The target was an IspD/TarI family cytidylyltransferase from Vibrio.

Target sequence: MNYALIFAGGVGSRMNYGDIPKQFLTIGGKSIIILTIEKFDQHEDIDGILVVCVKEHINRLSSELQEHQVAKIIDVIPGGSTAQESILIGLKKLKEFNNKNNTILIHDGVRPVIDDDLITRNINTVAKHGSSVTIVPCKETILYRDGEESSGYSALERSNCIIARAPQCFKIDDVLPAAESSYTEQLEFIDTYSLMEHCGVKASFVEGQHSNIKITTIDDYLMAKNLLEGKYLNE

Starting minibinder sequence: GLSPEELARELQRVLKEALEAMGWKGVDVNVFSRGDRFVVLVAQRDEDGKQSDPVVLPLNREQAEALLRAAERVLRRAS

The two are predicted to dock like this:
Amino acid sequence: MNYALIFAGGVGSRMNYGDIPKQFLTIGGKSIIILTIEKFDQHEDIDGILVVCVKEHINRLSSELQEHQVAKIIDVIPGGSTAQESILIGLKKLKEFNNKNNTILIHDGVRPVIDDDLITRNINTVAKHGSSVTIVPCKETILYRDGEESSGYSALERSNCIIARAPQCFKIDDVLPAAESSYTEQLEFIDTYSLMEHCGVKASFVEGQHSNIKITTIDDYLMAKNLLEGKYLNE
Amino acid sequence: GLSPEELARELQRVLKEALEAMGWKGVDVNVFSRGDRFVVLVAQRDEDGKQSDPVVLPLNREQAEALLRAAERVLRRAS
């Protein structure tokens, strides 16, 4: 079975634009979080979707999911104080829901620009290699001073430098114990990929589109709006 | 010298401090070792707690040591 785990904000997140949380800003009459969830709902190889969000948004999100007839929703549950804790909560719920070594696709609730091919390639890579992390190439990484003299460090030429994005996909029997161990030890990681690297699980990489971005700023929102609305209008 | 694990821990700590001294805010750094191979991840968190997608730097031991020395120089100049 292939399950999507969509997480949206942690407790205390101030992801508002005006008085509207960022995930509920709309593009083409649908909220960003619904657009994101629909990419997984519409994919033939996704068997279920679990959403983890702040408690205050559960009723609103559940109503929108029903309004848009999102069929593969398993549940909408409250998250923890961090994204890492929210992912752990979701992984525990999915293991209780189906106690097999399922594939879990972990994805941000504010990352709506993905396609069917990326989801398929991630699923296939997990089946073949046990893990799959969506990446995009990075031309260079610059370490530079901000308002101070250079330390003599030059920009590193990183032809193999990458950016880790989403989905990040694992077998639940690999990722759930790693997430539980990390939580018990109170270790914090940048993302699930870094958590899994700490635990000795080597990732396989799948290249995604450059436009596969997390919407964090007004410019991100406007760019995603232009891409998604332009697609709908031209179809 | 340092074991791979000791080098990874020291690089993680010193690089974070150096980036903060350069004016970067909300910096998160993870560093992992596999023998003489190292993986460095760097991300920034905004004031809302929203984290950027991390940059991933695969390094050999020589590169990891060079990065540590560069980060240490940044900290000395900032003091």

All structures and binding changes described here were predicted by computation, and none was observed experimentally.

## Variant 1: N30I

N30, in the binder's first strand, packed against target F189, I190 and S194 and hydrogen-bonded to S194 and the I190 backbone. The N30I variant was dropped, as it was predicted to bind far worse than the starting design. It could not be placed reliably on the target. Isoleucine has no side-chain hydrogen-bonding groups, so the replacement probably removed a polar anchor.

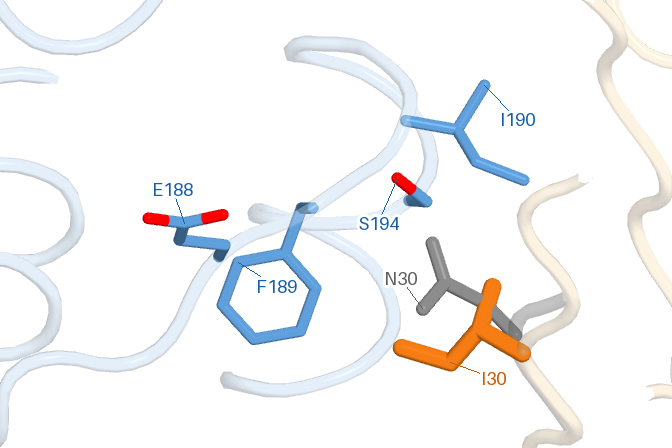
N30I overlaid on the earlier design's pose near target E188, F189, I190 and S194, with the old side chain gray, the new one orange and target residues blue. Each close-up shows one of several predicted models, with close polar atoms joined by dashes; the text follows the consensus of the predictions, so the two can differ.

## Variant 2: A21Q

A21, in the binder's first helix, had no lasting contact with the target. Predicted binding by the A21Q variant resembled that of the running best, still the starting design. Glutamine also stayed clear of the target and was not kept.

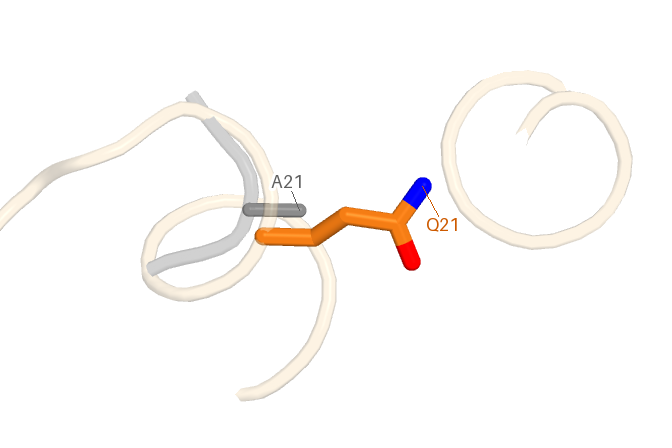
A21Q, with no target residue near enough to show.

## Variant 3: K50R

Binder loop residue K50 only grazed target T216. K50R, when placed in the running best, left predicted binding about where it was. Arginine packed against target M15, and binder L19 met target I142, but these contacts brought no evident benefit. Lysine was retained.

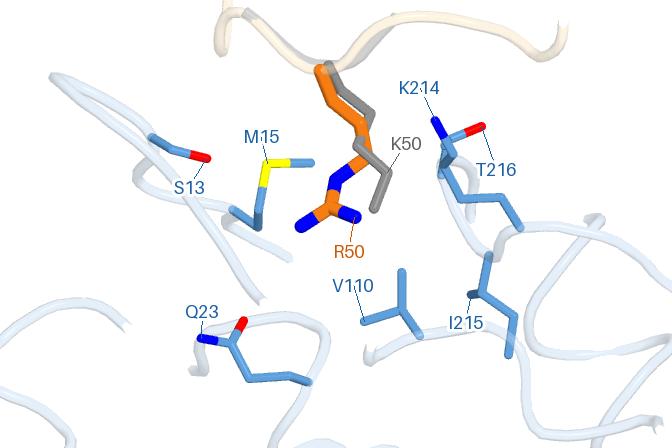
K50R near target M15, K214 and T216.

## Variant 4: R77E

R77E reversed a charge in the binder's second helix, where arginine had no persistent target contact. Modelled binding was essentially unaffected. Glutamate likewise found no partner, although binder K50 now lay against target K22. The charge seemed unimportant, and the replacement was set aside.

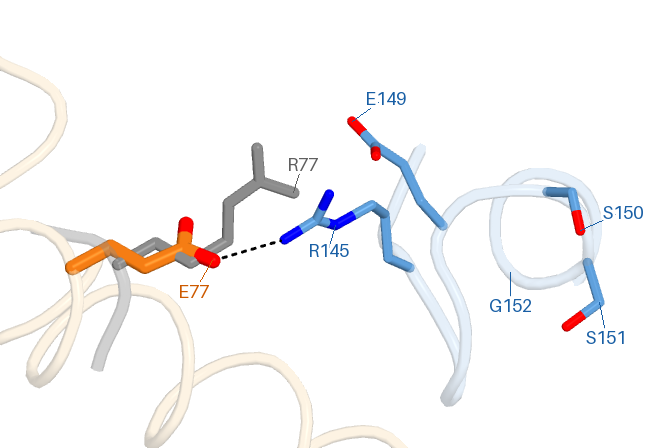
R77E near target R145, E149 and S150.

## Variant 5: K50I

K50I put a branched hydrocarbon in place of the binder lysine at the edge of target T216. This sequence was predicted to bind more tightly and became the running best. I50 packed against T216, whose methyl group offers a small nonpolar surface. Because arginine had not helped, the site probably preferred a compact, uncharged side chain to a long positive one, particularly with target K22 and K214 nearby.

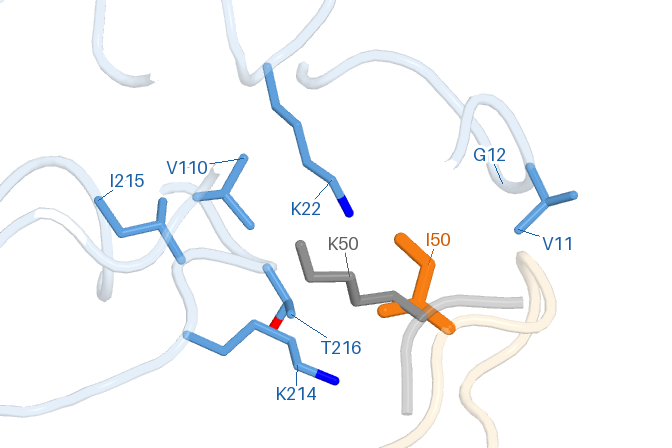
K50I near target K22, K214 and T216.

## Variant 6: R37E, A43V, V55L, R77H

In the binder's second strand, R37 made no regular target contact and A43 packed against target I190. Third-strand V55 brushed target C138, I142 and I162, while R77 now rested on target E148. The variant combining R37E, A43V, V55L and R77H was predicted to bind worse and was discarded.

V43 still met I190, and L55 packed against target C138, I142 and C161, while E37 and H77 had no stable partners. Binder Q51 gained a hydrogen bond to the I190 backbone, but binder N30 lost its own, along with its packing on target F189. Binder D28 left I190, and binder R34 approached the like-charged target K202. The larger side chains may have disturbed the fit around I190, although no single replacement could be blamed.

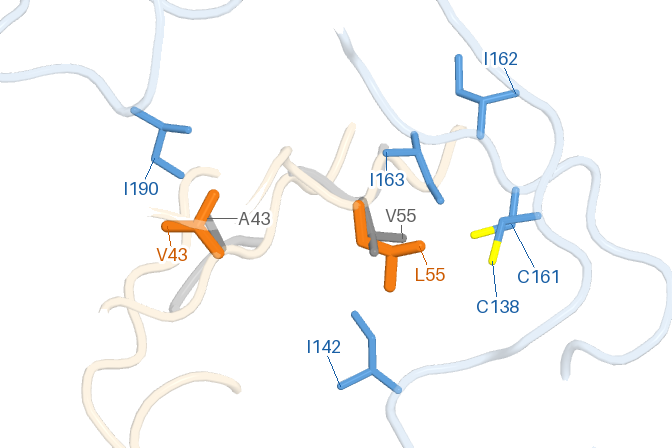
V55L and A43V near target C138, I142, C161 and I190.

## Variant 7: R37S, Q51V, P54V, L67Y

Binder loop residues Q51 and P54 both packed against target I190 and made backbone hydrogen bonds to target K214 and A164, respectively. P54 also packed against A164. R37 and second-helix L67 had no consistent target contact in the running best. With R37S, Q51V, P54V and L67Y, predicted binding trailed far behind that of the running best, and the set was rejected.

The backbone bonds survived, but V51 no longer packed on I190, nor V54 on A164. S37 remained free, and Y67 reached target L156. Binder D53 shifted onto target I163, losing its salt bridge to target R111 and its packing on target R165, and binder N30 lost target F189. Removing the rigid proline may have displaced the neighboring aspartate, but this was not tested separately.

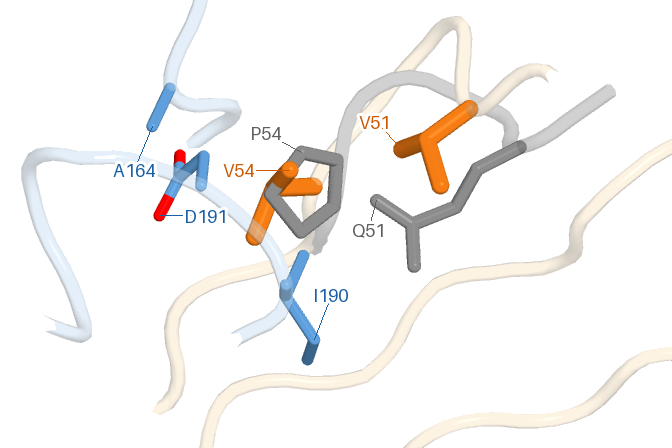
P54V and Q51V near target A164, I190 and D191.

## Variant 8: P58F

P58, in the binder's third strand, lay against target N160. P58F shifted predicted binding favorably and joined K50I in the running best. F58 formed a backbone hydrogen bond with N160 and packed against target N160, I162 and F205, while binder R34 lost contact with target K202. Proline lacks a backbone NH, so its replacement probably extended the pairing with the target's strand while the aromatic ring covered a hydrophobic patch.

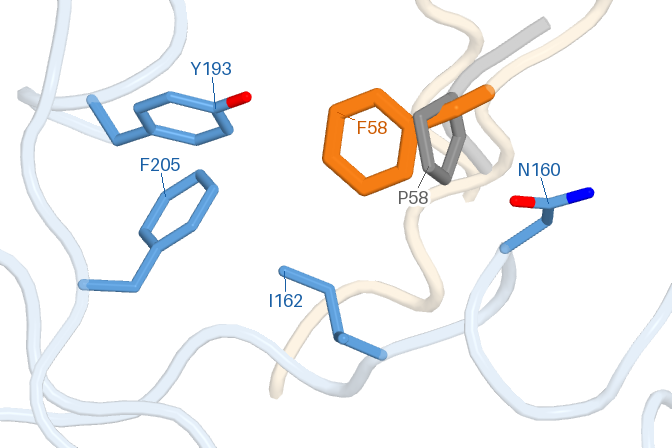
P58F near target N160, I162, Y193 and F205.

## Variant 9: E17A

E17A shortened a side chain in the binder's first helix that did not engage the target. Computed binding was practically unaffected. Alanine made no contact either, and the replacement was not adopted.

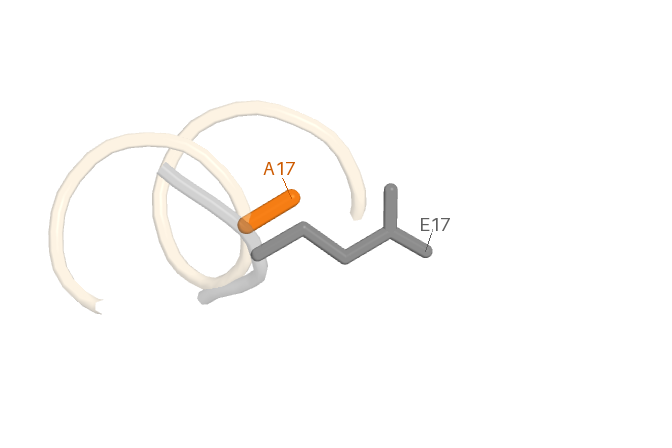
E17A, with no target residue within drawing range.

## Variant 10: D28E, D48E, Q51E, V56K

Binder D28, in the first strand, and Q51 both packed against target I190, with Q51 also backbone-bonded to target K214. Binder D48 skimmed the target's V11–R14 stretch and K22. Third-strand V56 paired with the backbone of target I162 and packed against I162 and Y193. The sequence containing D28E, D48E, Q51E and V56K was predicted to bind much more loosely and was abandoned.

No dependable binding arrangement emerged. Placing charged lysine against the nonpolar surfaces of I162 and Y193 was a plausible cause, but the other replacements could have contributed.

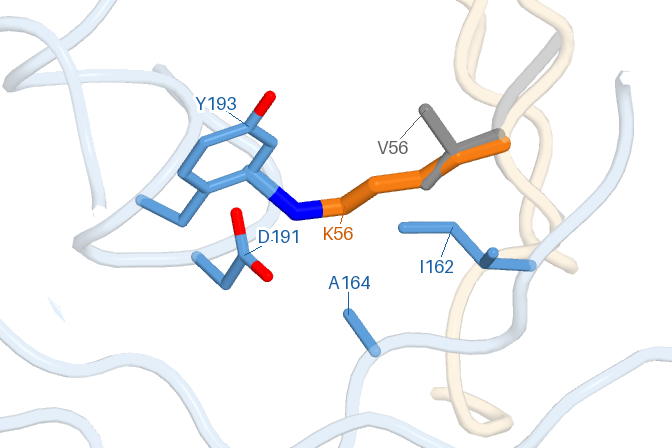
V56K near target I162, A164, D191 and Y193.

## Variant 11: E10R

E10, in the binder's first helix, lay away from the interface. The E10R variant gave no appreciable gain or loss in predicted binding. Arginine was equally remote from the target, and glutamate stayed.

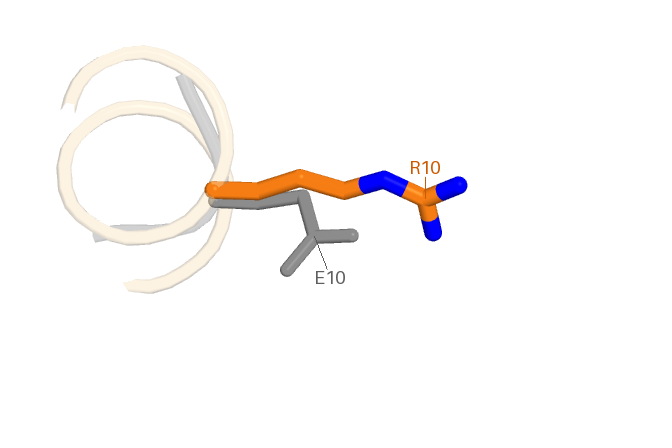
E10R, with no target residue close enough to appear.

## Variant 12: N30D, R34V, Q51Y, V55I

Binder N30 hydrogen-bonded to target I190 and S194, and first-strand R34 formed a salt bridge with target E197. Q51 contacted target I190 and K214, while V55 only fringed the target around C161. With N30D, R34V, Q51Y and V55I, predicted binding resembled that of the running best, which was retained.

D30 preserved the hydrogen bonds, though not the packing on target F189, and Y51 kept glutamine's contacts. V34 gave up the salt bridge, I55 remained peripheral, and binder I50 lost contact with target K22. Set beside N30I, this suggested that position 30 needed a small hydrogen-bonding side chain. The salt bridge appeared dispensable, although opposing effects could have cancelled.

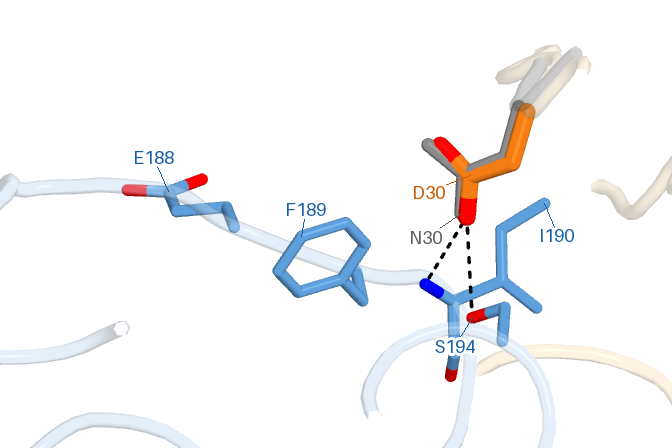
N30D near target E188, F189, I190 and S194.

## Variant 13: L2M

L2, in the binder's N-terminal loop, had no sustained target contact. L2M left modelled binding roughly where it was. Methionine also stayed outside the interface and was not carried forward.

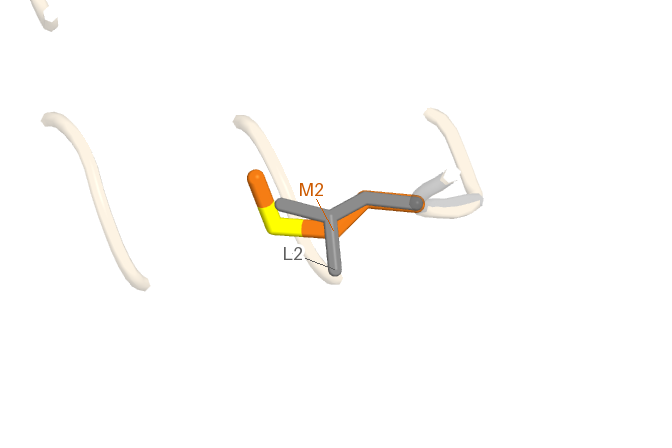
L2M, with no target residue nearby to draw.

## Variant 14: L41M

L41M altered a residue in the binder's second strand that packed against target Y193 and S194. Predicted binding was largely unaffected, so leucine remained. Methionine covered the same residues, and binder R34 picked up target G200. Either hydrophobic side chain apparently suited this face of the target helix.

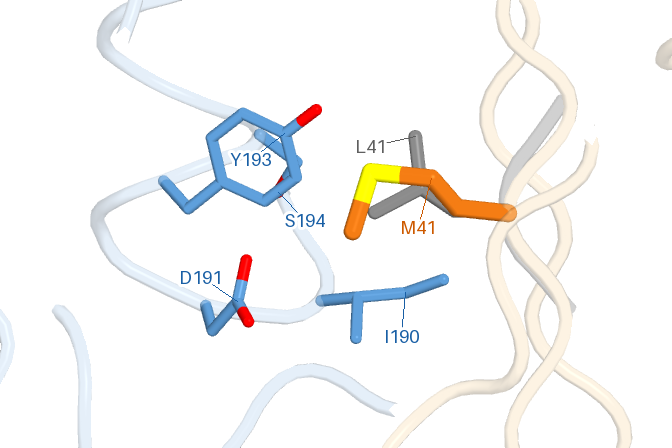
L41M near target I190, Y193 and S194.

## Variant 15: S3T

S3, near the binder's N-terminus, did not contact the target. The sequence containing S3T was predicted to bind with about the same tightness. Threonine added no contact, and the running best stood.

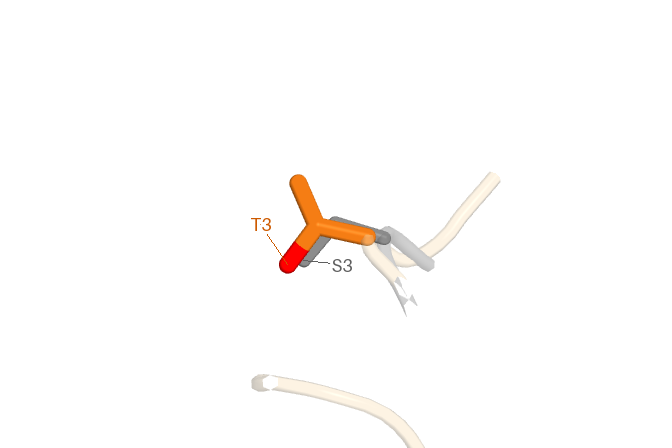
S3T, with no target residue in range.

## Variant 16: S3T, F32L, N60D, A66E

F32, in the binder's first strand, packed against target F189, S194, E197 and H198. Binder S3, third-strand N60 and second-helix A66 had no regular partners on the target. The variant with S3T, F32L, N60D and A66E was predicted to bind better, and the whole set entered the running best.

E66 formed a salt bridge with target R158 and packed against target A155. L32 kept phenylalanine's contacts except F189, while T3 and D60 remained unengaged. Binder N30 traded its hydrogen bond to target S194 for one to the target E188 backbone. Binder V39 and D48 gained packing on target E197 and S13, respectively, and binder L59 left target L156. The new charge pair and a refitting around the smaller leucine were plausible contributors, but only S3T had been tested alone, without evident effect.

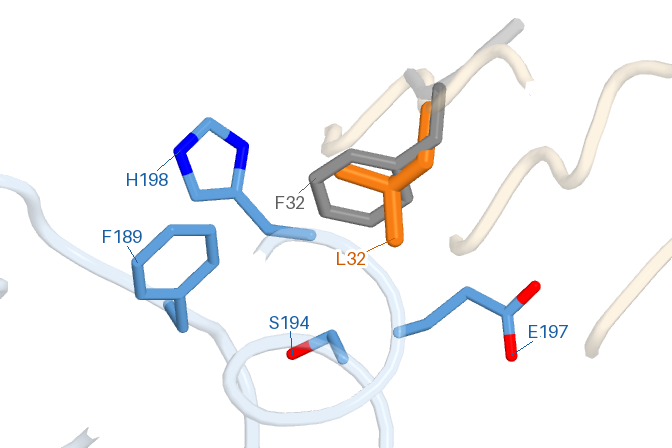
F32L near target F189, S194, E197 and H198.

## Variant 17: Q51A

Binder Q51 packed against target I190 and hydrogen-bonded through its backbone to target K214. Predicted binding by the Q51A variant was similar to that of the running best, and glutamine was kept. A51 lost the packing but retained the backbone bond, while binder N30 regained its hydrogen bond to target S194. The glutamine side chain therefore seemed to contribute little.

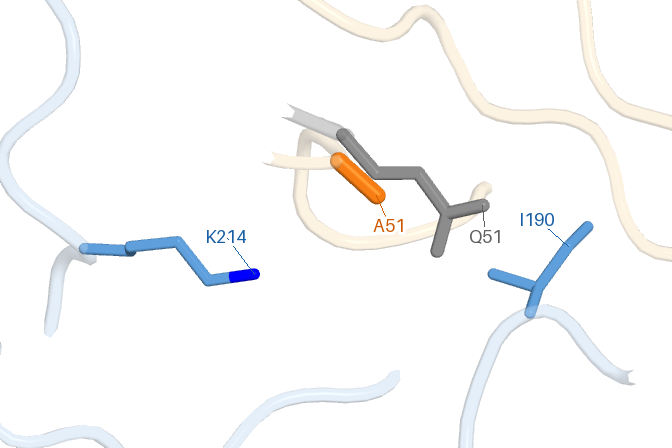
Q51A near target I190 and K214.

## Final design and target preferences

The best design carried S3T, F32L, K50I, P58F, N60D and A66E. It had a confidently modelled interface and was predicted to bind far better than the starting design.

Final sequence: GLTPEELARELQRVLKEALEAMGWKGVDVNVLSRGDRFVVLVAQRDEDGIQSDPVVLFLDREQAEELLRAAERVLRRAS

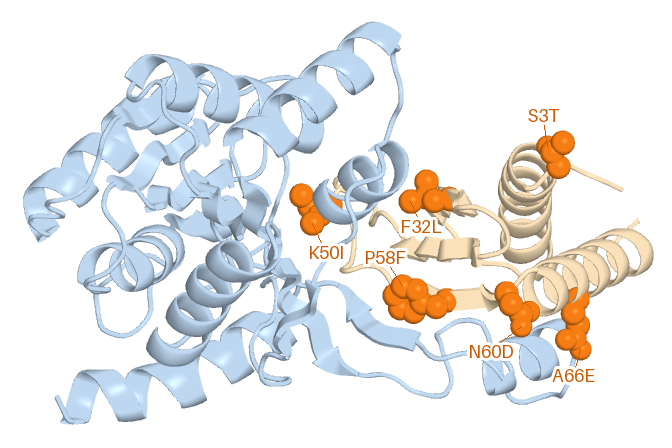
The final complex, with the target pale blue, the binder pale orange and side chains that differ from the start as orange spheres.

The predictions favored a binder whose backbone paired with target N160, I162 and A164 through positions 58, 56 and 54. Phenylalanine suited position 58, covering target I162 and F205, and isoleucine suited position 50, against target T216. Position 30 appeared to need a small polar side chain, asparagine or possibly aspartate, bonded to the target I190 backbone. Hydrophobic residues at binder positions 32, 41 and 56 covered the target helix around Y193 and S194. Acidic residues at binder 53 and 66 complemented target R111/R165 and R158, respectively, although their contributions were not isolated.

The predictions argued against isoleucine at binder position 30 and proline at 58. Lysine at 56, loss of P54 and added bulk at 43 and 55 warranted caution, but each was seen only in a combination that fared poorly. The side chain at 51 appeared expendable, and single replacements away from the interface offered no predicted gain.